Target, a NifU family protein from an Anaerolineae bacterium: MNDQTTPIPDLTVEQLVDLISHQIEVSHGGWVEFVEYDGKTLQVRLQGACVGCPMSQYTLAMGIGQTVKQYFPELEFVQAVP

Starting antibody Fv: VH: QVQLQQWGAGLLKPSETLSLTCAVYGGSVSNHILSWIRQPPGKGLEWIGEIFDEFFLIYNPSLKSRVTISVDTSKNQFSLKLSSVTAADTAVYYCARSTFSLNTPLMDNWGQGTLVTVSS VL: DVVMTQSPLSLPVTPGEPASISCRSSQSLDNSDYGSLLDWYLQKPGQSPQLLIYLASERASGVPDRFSGSGSGTDFTLKISRVEAEDVGVYYCMQHRQAPLTFGQGTKVEIK

The predicted pose of the binder on its target:
């Protein structure tokens, strides 16, 4: 059960990324795929409209990282993979 | 004027880890894309990867996760580590810093280059 | 990966005459909001690369107006209207439309 106006802090990193990705897809036509989280580095794949927008890519990655870090404070890096 | 100065060991044996550091003078590492590029002797340029704002990483997949790029904001420096080197990693390594113009990044400042030779 | 193909690979020139370098990409470098994500670099002998042109046609700071870039999509051109001795070196195009960022093979410009 998703409440898209109030994130629930019991989510896994993957579930949190999926929630953020849904909000992006509705707003911008791009999405973010979770690849892996090792407790320090979150690997994601940027898809759709996000791939072709250089400044938007960096802003999006920082936003994902800041949101995930709020719930998983050991996060150090977000890495985009092809 | 922004200037980049780089250093690190220039001679490695196979299986060692390449480690280079780049210092930024007259500008900041914060809010900039920081990149590493290499050039094998007599060959073209190969982008290794980048880090934005200490946090967002993109690596060339051809390097198979052997790459680590990091930033030390207290020293205004960023670094490259490349593990498990072989002779194929012999190259001049450059650091670079991007600015944004017309909302696109451009690598307008490069370090002087460091030749790294991997012996047998 | 986006493949970048330059021609010619070697370009002997006479000072004072024009020169032209072609760069072709394996897929479009156009972005609807930014233009073409194609930059040109010059690496003079013994030096680091230096940025000449960005967004296919914008001259970087301090670059003389004898350098101009044009093109869109997959076909791009760098022109030097009147070659000077200081223009010798290897010219590279680079795309940053998508990672990994990729360079052309280089065009070596040298005086006849």
């Amino acid at each position: 059960m998703n409440d898209q106006t109030t994130p629930i802090p019991d989510l896994t990193v993957e579930q949190l990324v999926d929630l953020i990705s849904h909000q992006i897809e509705v707003s911008h036509g791009g999405w973010v795929e979770f690849v892996e989280y090792d407790g320090k580095t979150l690997q994601v794949r940027l898809q759709g409209a996000c791939v072709g927008c250089p400044m938007s890519q960096y802003t999006l990655a920082m936003g994902i990282g800041q949101t995930v870090k709020q719930y998983f404070p050991e996060l150090e890096f977000v890495q985009a993979v092809p | 004027q922004v200037q980049l100065q780089q250093w690190g060991a220039g001679l490695l044996k196979p299986s060692e880890t390449l480690s280079l550091t780049c210092a930024v003078y007259g500008g900041s590492v914060s809010n900039h894309i920081l990149s590493w590029i290499r050039q094998p002797p007599g060959k073209g340029l190969e982008w290794i990867g980048e880090i934005f704002d200490e946090f967002f990483l993109i690596y060339n997949p051809s390097l198979k996760s052997r790459v680590t790029i990091s930033v030390d904001t207290s020293k205004n420096q960023f670094s490259l580590k490349l593990s498990s080197v072989t002779a194929a990693d012999t190259a001049v390594y450059y650091c670079a810093r991007s600015t944004f113009s017309l909302n696109t990044p451009l690598m307008d400042n490069w370090g002087q280059g460091t030749l790294v030779t991997v012996s047998s | 990966d986006v493949v970048m193909t330059q021609s010619p690979l070697s370009l002997p020139v006479t000072p004072g005459e024009p020169a032209s370098i072609s760069c072709r990409s394996s897929q479009s470098l156009d972005n609807s909001d930014y233009g073409s994500l194609l930059d040109w670099y010059l690496q003079k002998p013994g030096q680091s690369p230096q940025l000449l042109i960005y967004l296919a046609s914008e001259r970087a700071s301090g670059v003389p107006d004898r350098f101009s870039g044009s093109g869109s999509g997959t076909d791009f051109t760098l022109k030097i209207s009147r070659v000077e001795a200081e223009d010798v070196g290897v010219y590279y195009c680079m795309q940053h439309r998508q990672a990994p960022l990729t360079f052309g093979q280089g065009t070596k410009v040298e005086i006849k």

Numbering is sequential along each chain. Binder residues carry HC (heavy chain) or LC (light chain), and unprefixed residues are the target's.

The site spanned a strand around F77 to A80, a helix bearing Q57, Y58, A61, M62 and G65, and a loop from V51 to M55. HC CDR2 paired its backbone with the strand and laid side chains against the helix, while HC CDR3 and LC CDR1 met the loop. All structures and binding effects here were computed and would need experiments to confirm them.

Each mutant was built on and compared with the baseline, the best design up to that point.

## Mutant 1: HC L57Y

HC L57 lay against F77 and Q79 and made backbone hydrogen bonds with V78 and A80. The predicted call on HC L57Y: much worse. No reliable bound structure emerged, but a rigid aromatic ring may have been too bulky beside the paired strands.

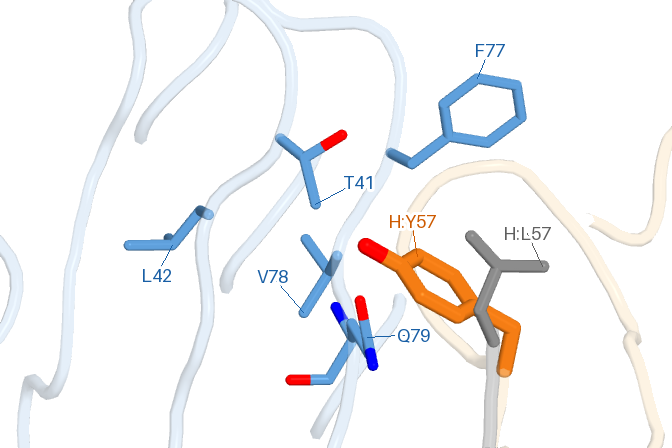
HC L57Y overlaid on the baseline pose near F77 and Q79, with the old side chain gray, the new one orange and target residues blue. Each close-up shows one of several predicted models, with close polar atoms joined by dashes; only those that persist from model to model count as bonds in the text.

## Mutant 2: HC L57M/P105M

This mutant changed the same strand-pairing leucine along with HC P105, which grazed P54. Under HC L57M/P105M, predicted binding was worse. The complex could not be placed confidently, and either edit could have been responsible.

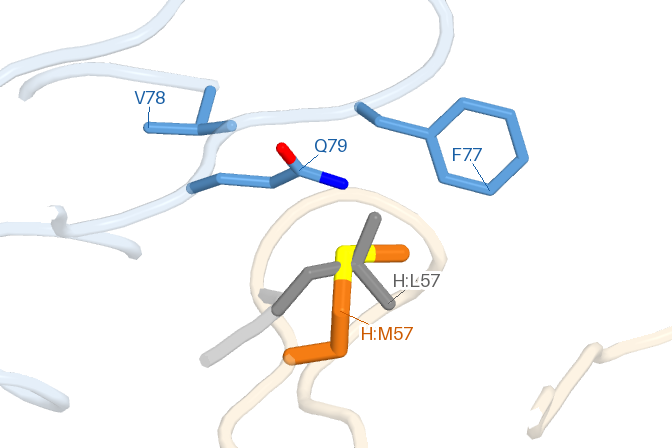
HC L57M beside F77, V78 and Q79.

## Mutant 3: LC A99K

LC A99, in CDR3, had no consistent contact with the target. Applied to the baseline, LC A99K strongly favored binding in the model.

The lysine hydrogen-bonded to Q57 and Y58, while HC F56 lost its contact with Q57. The long, amine-tipped side chain probably reached polar groups on the helix that alanine could not. This became the baseline.

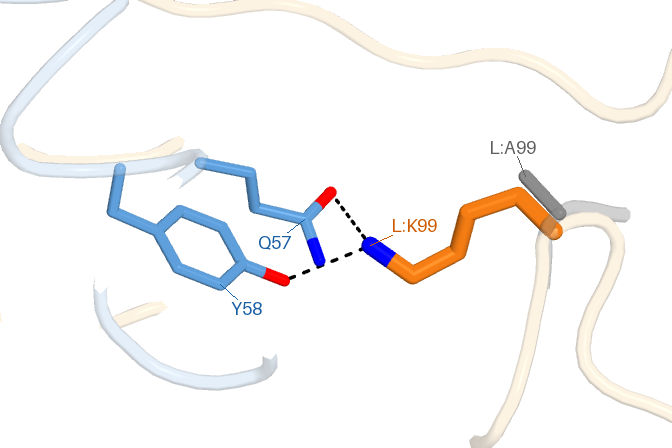
LC A99K with Q57 and Y58.

## Mutant 4: HC T104N/LC L37F

HC T104 and LC L37 both rested on P54. Once HC T104N/LC L37F was introduced, the Fv became a weaker predicted binder. The phenylalanine kept contact with P54, but the asparagine hardly reached it. Losing threonine's methyl against the proline ring may have mattered, though the edits were not separated.

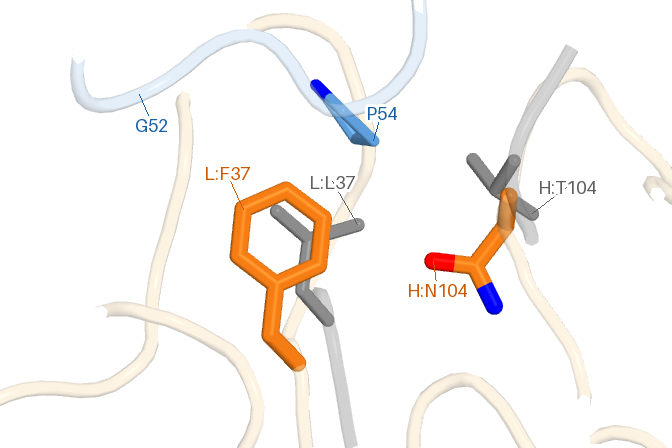
LC L37F and HC T104N near G52 and P54.

## Mutant 5: LC N31K

LC N31 hydrogen-bonded to the backbone of G52. The model suggested that LC N31K left affinity lower than before. Lysine traded that bond for contact with C53, and its length and charge may have suited this largely nonpolar loop poorly.

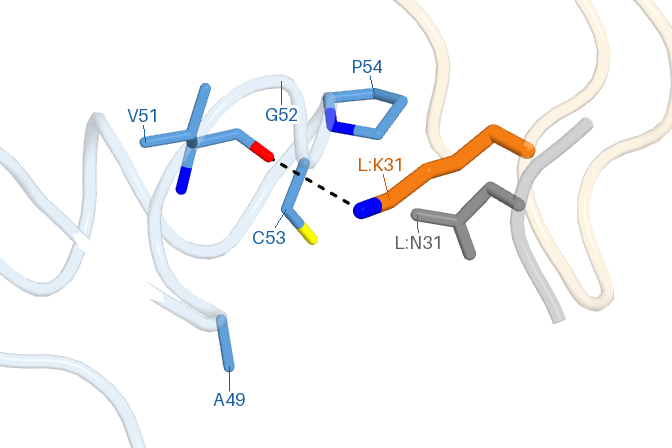
LC N31K beside G52, C53 and P54.

## Mutant 6: HC F56A/Y59V

HC F56 bridged helix and strand, touching Y58, A61, V78 and A80, while HC Y59 leaned on Q79. With HC F56A/Y59V, computed affinity fell sharply. There was no dependable pose, but removing both rings plausibly stripped away much of the packing surface.

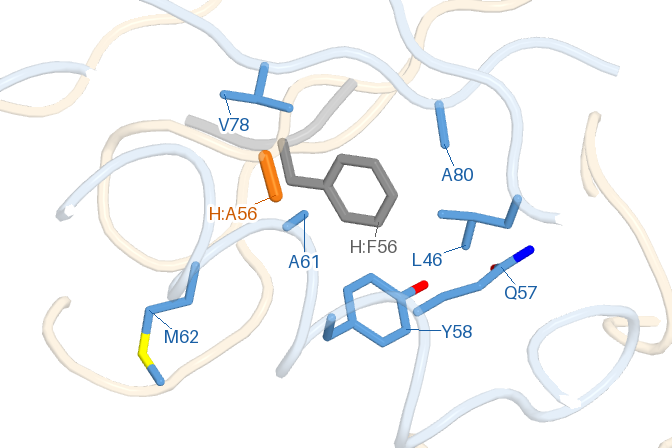
HC F56A among Y58, A61, V78 and A80.

## Mutant 7: HC F52G

HC F52 sat against Y58 and M62. For HC F52G, the computed verdict was much worse, and the binding geometry was uncertain. Glycine probably left that hydrophobic patch uncovered and may also have loosened HC CDR2.

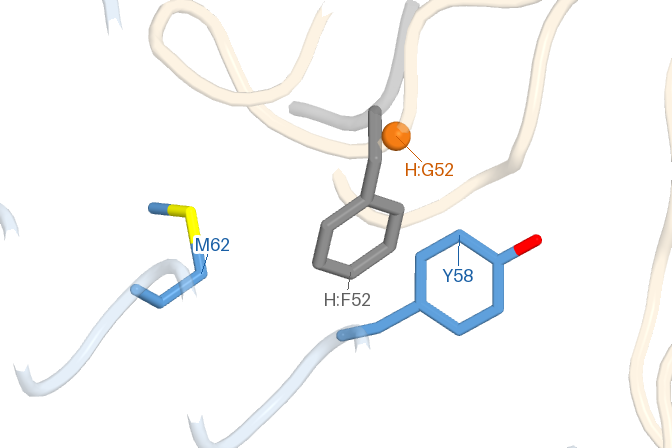
HC F52G overlaid on the baseline pose, with Y58 and M62.

## Mutant 8: HC F56L/LC N31F

These edits replaced the ring bridging helix and strand and the asparagine bonded to G52. Under HC F56L/LC N31F, modelled binding was far worse.

The leucine touched Y58, A61, M62 and V78 but missed A80. The new phenylalanine met C53 and P54 without the hydrogen bond. HC F100 also lost Y58 and HC P105 lost P54, suggesting that the pair disturbed HC CDR3 as well.

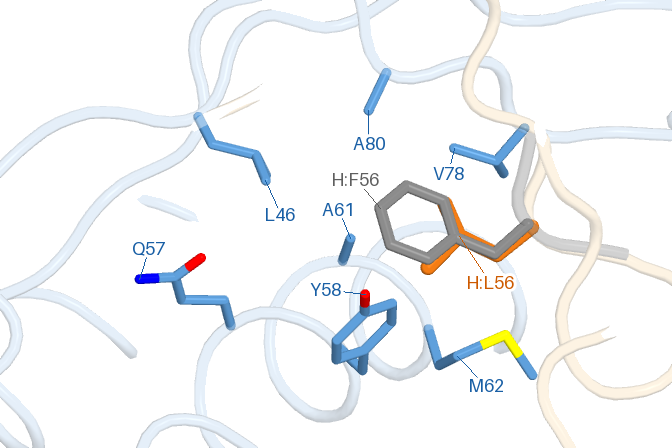
HC F56L with Y58, A61, M62, V78 and A80.

## Mutant 9: HC F55K

HC F55 covered M62, G65 and L75 through V78, and its backbone bonded to V78. On the baseline, HC F55K was predicted to disfavor binding heavily. Only the M62 contact and the backbone bond survived. Strand pairing apparently could not compensate for a charged side chain on this greasy surface.

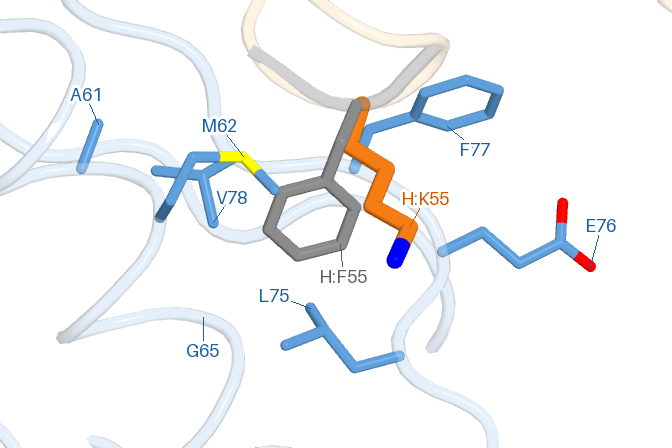
HC F55K near M62, G65, F77 and V78.

## Mutant 10: HC I33Y/LC R97S

HC I33, in CDR1, pressed against Y58, and LC R97 skimmed V51 and G52. With HC I33Y/LC R97S in place, the Fv was expected to bind far more weakly. No trustworthy pose was available. Tyrosine may have crowded Y58, but losing the arginine could also have contributed.

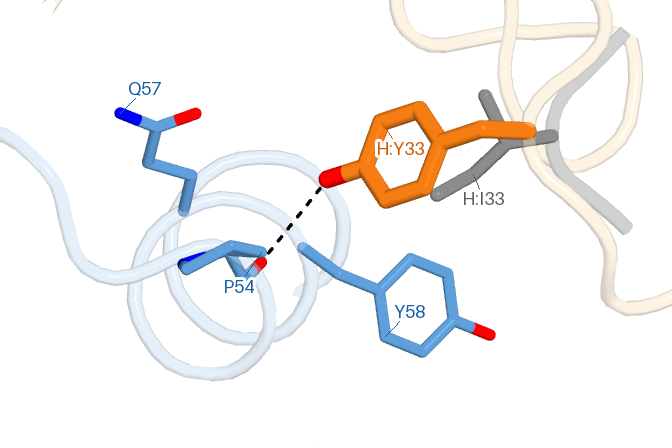
HC I33Y with P54, Q57 and Y58.

## Mutant 11: LC Y34W

LC Y34, in CDR1, lay against P54. According to the model, LC Y34W lowered affinity. The larger tryptophan touched the same proline, so the contacts did not explain the loss.

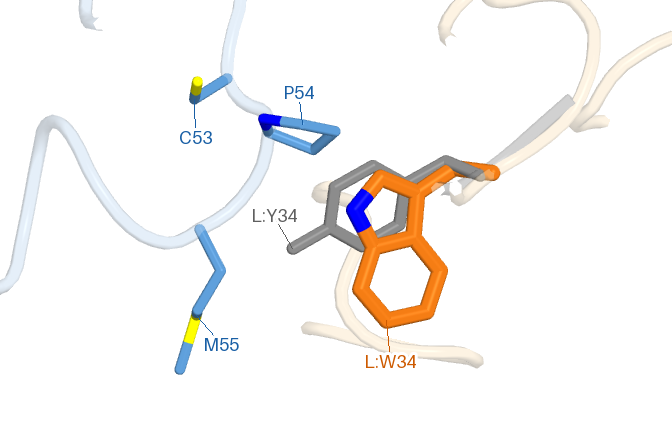
LC Y34W beside C53, P54 and M55.

## Mutant 12: HC F52I/I58T

HC F52 contacted Y58 and M62, and HC I58 contacted A80. After HC F52I/I58T, predicted affinity dropped steeply.

HC I52 kept Y58 but lost M62, and HC T58 only brushed Q57 and A80. HC I33 and HC E50 both came away from Y58, breaking the glutamate's hydrogen bond, although LC Y34 picked up M55. The pair seemed to unsettle the cluster around Y58.

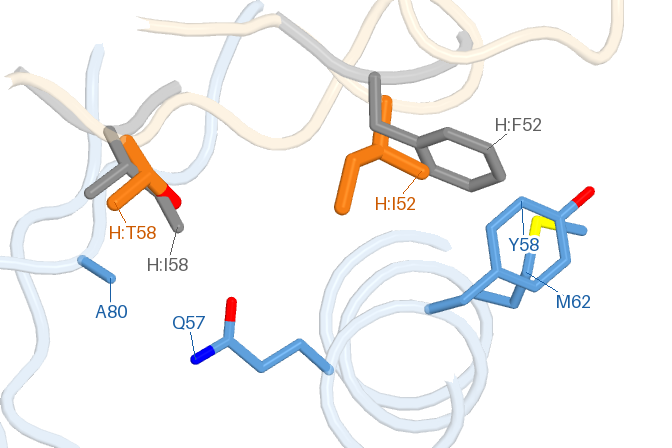
HC F52I/I58T with Q57, Y58, M62 and A80.

## Mutant 13: HC I33L/LC K99A

HC I33 touched Y58, and LC K99 hydrogen-bonded to Q57 and Y58. The model's call on HC I33L/LC K99A: much worse. The pose was unresolved. Undoing the lysine from mutant 3 likely contributed, while the leucine's own effect remained unknown.

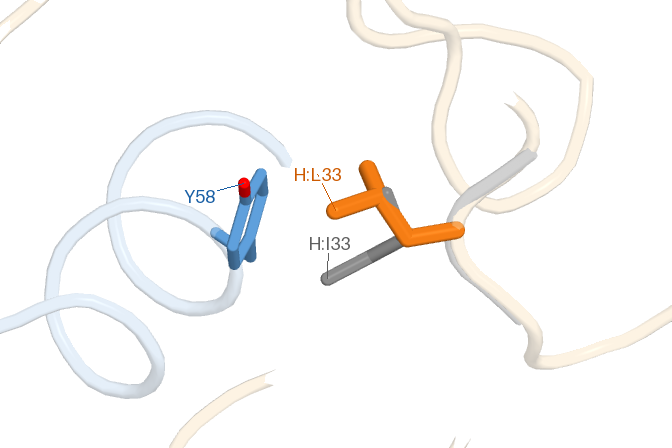
HC I33L next to Y58.

## Mutant 14: HC F55I/T104R

HC F55 spanned helix and strand, and HC T104 sat on P54. Under HC F55I/T104R, computed binding was far worse.

Isoleucine kept M62, F77, V78 and the backbone bond but lost G65, L75 and E76. Arginine found no stable partner. Poorer packing at either position could have explained the drop.

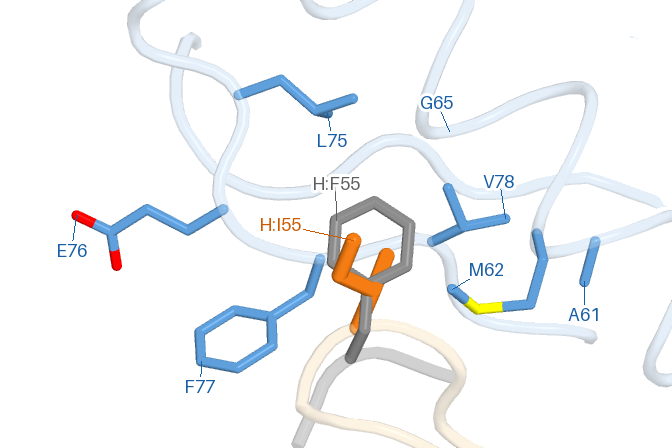
HC F55I among M62, G65, F77 and V78.

## Mutant 15: HC F52Y/N103D

HC F52 lay on Y58 and M62, while HC N103, in CDR3, only just reached P54 and M55. Applied to the baseline, HC F52Y/N103D favored predicted binding, and both edits were carried forward.

Both positions kept their contacts, and LC N31 lost its bond to G52, so the contacts offered no clear explanation. Tyrosine did preserve the ring that glycine and isoleucine had removed, but neither edit could be credited alone.

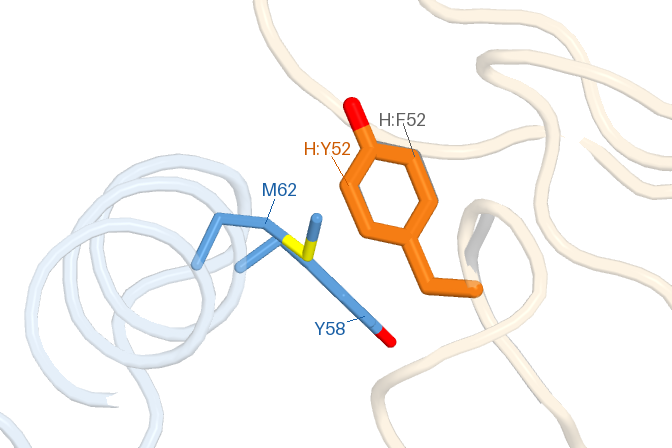
HC F52Y with Y58 and M62.

## Mutant 16: HC F56Y/L57A

HC F56 sat among Y58, A61, V78 and A80, and HC L57 lay along F77 and Q79. Once HC F56Y/L57A went in, the Fv became a much weaker binder in the model. No convincing pose resulted. A hydroxyl in a nonpolar pocket and lost leucine packing were both plausible causes.

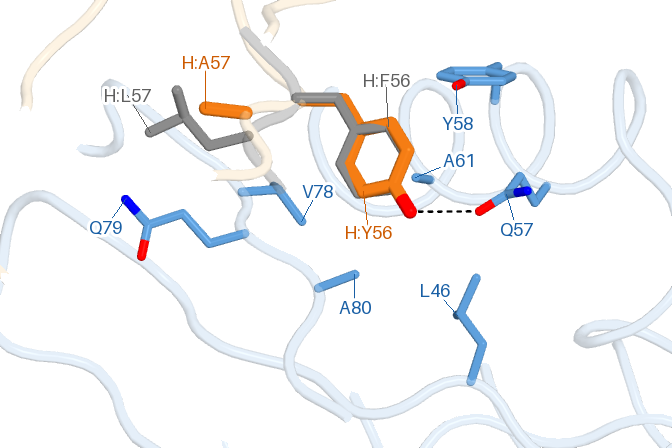
HC F56Y/L57A near Y58, A61, V78, Q79 and A80.

## Mutant 17: HC F55M/LC N31H

HC F55 covered M62, G65 and L75 through V78, while LC N31 by then only grazed G52 and P54. The model suggested that HC F55M/LC N31H left affinity higher than before, and both edits were kept.

Methionine gave up L75 and E76 but held M62, G65, F77, V78 and the backbone bond. Histidine settled against P54. A flexible hydrophobic chain that still reached G65, firmer contact with the proline, or both may have helped.

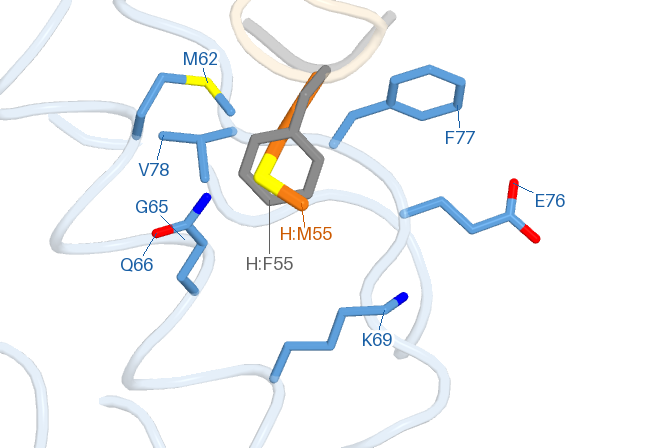
HC F55M with M62, G65, F77 and V78.

## The best design and what the target wants

Mutant 17 was the best overall, carrying HC F52Y/F55M/N103D and LC N31H/A99K: VH: QVQLQQWGAGLLKPSETLSLTCAVYGGSVSNHILSWIRQPPGKGLEWIGEIYDEMFLIYNPSLKSRVTISVDTSKNQFSLKLSSVTAADTAVYYCARSTFSLDTPLMDNWGQGTLVTVSS VL: DVVMTQSPLSLPVTPGEPASISCRSSQSLDHSDYGSLLDWYLQKPGQSPQLLIYLASERASGVPDRFSGSGSGTDFTLKISRVEAEDVGVYYCMQHRQKPLTFGQGTKVEIK

It was predicted to bind far better than the start. In its confidently modelled interface, HC D103 also rested on M55, and LC R97 hydrogen-bonded to the backbone of V51.

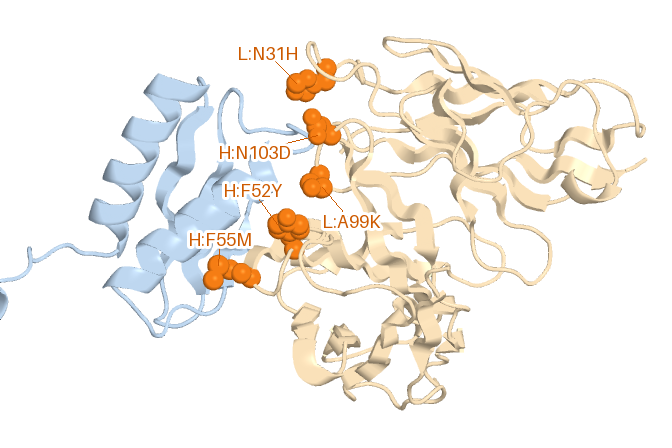
The final complex, with the target pale blue, the binder pale orange and side chains changed from the start as orange spheres.

The predictions favored an HC CDR2 backbone paired with V78 and A80, with hydrophobic side chains covering strand and helix: methionine or phenylalanine at HC 55, phenylalanine at HC 56 and leucine at HC 57. Around Y58, they favored an aromatic ring at HC 52, alongside HC I33 and the hydrogen bond from HC E50. Lysine at LC 99, reaching Q57 and Y58, gave the only gain traceable to a single edit. At P54, the best design used HC T104, HC P105, LC H31, LC Y34 and LC L37.

The predictions argued against glycine at HC 52, lysine at HC 55 or LC 31, tyrosine at HC 57 and tryptophan at LC 34. Every mutant that replaced HC F56 or HC I33 also fared much worse, although each carried a second edit.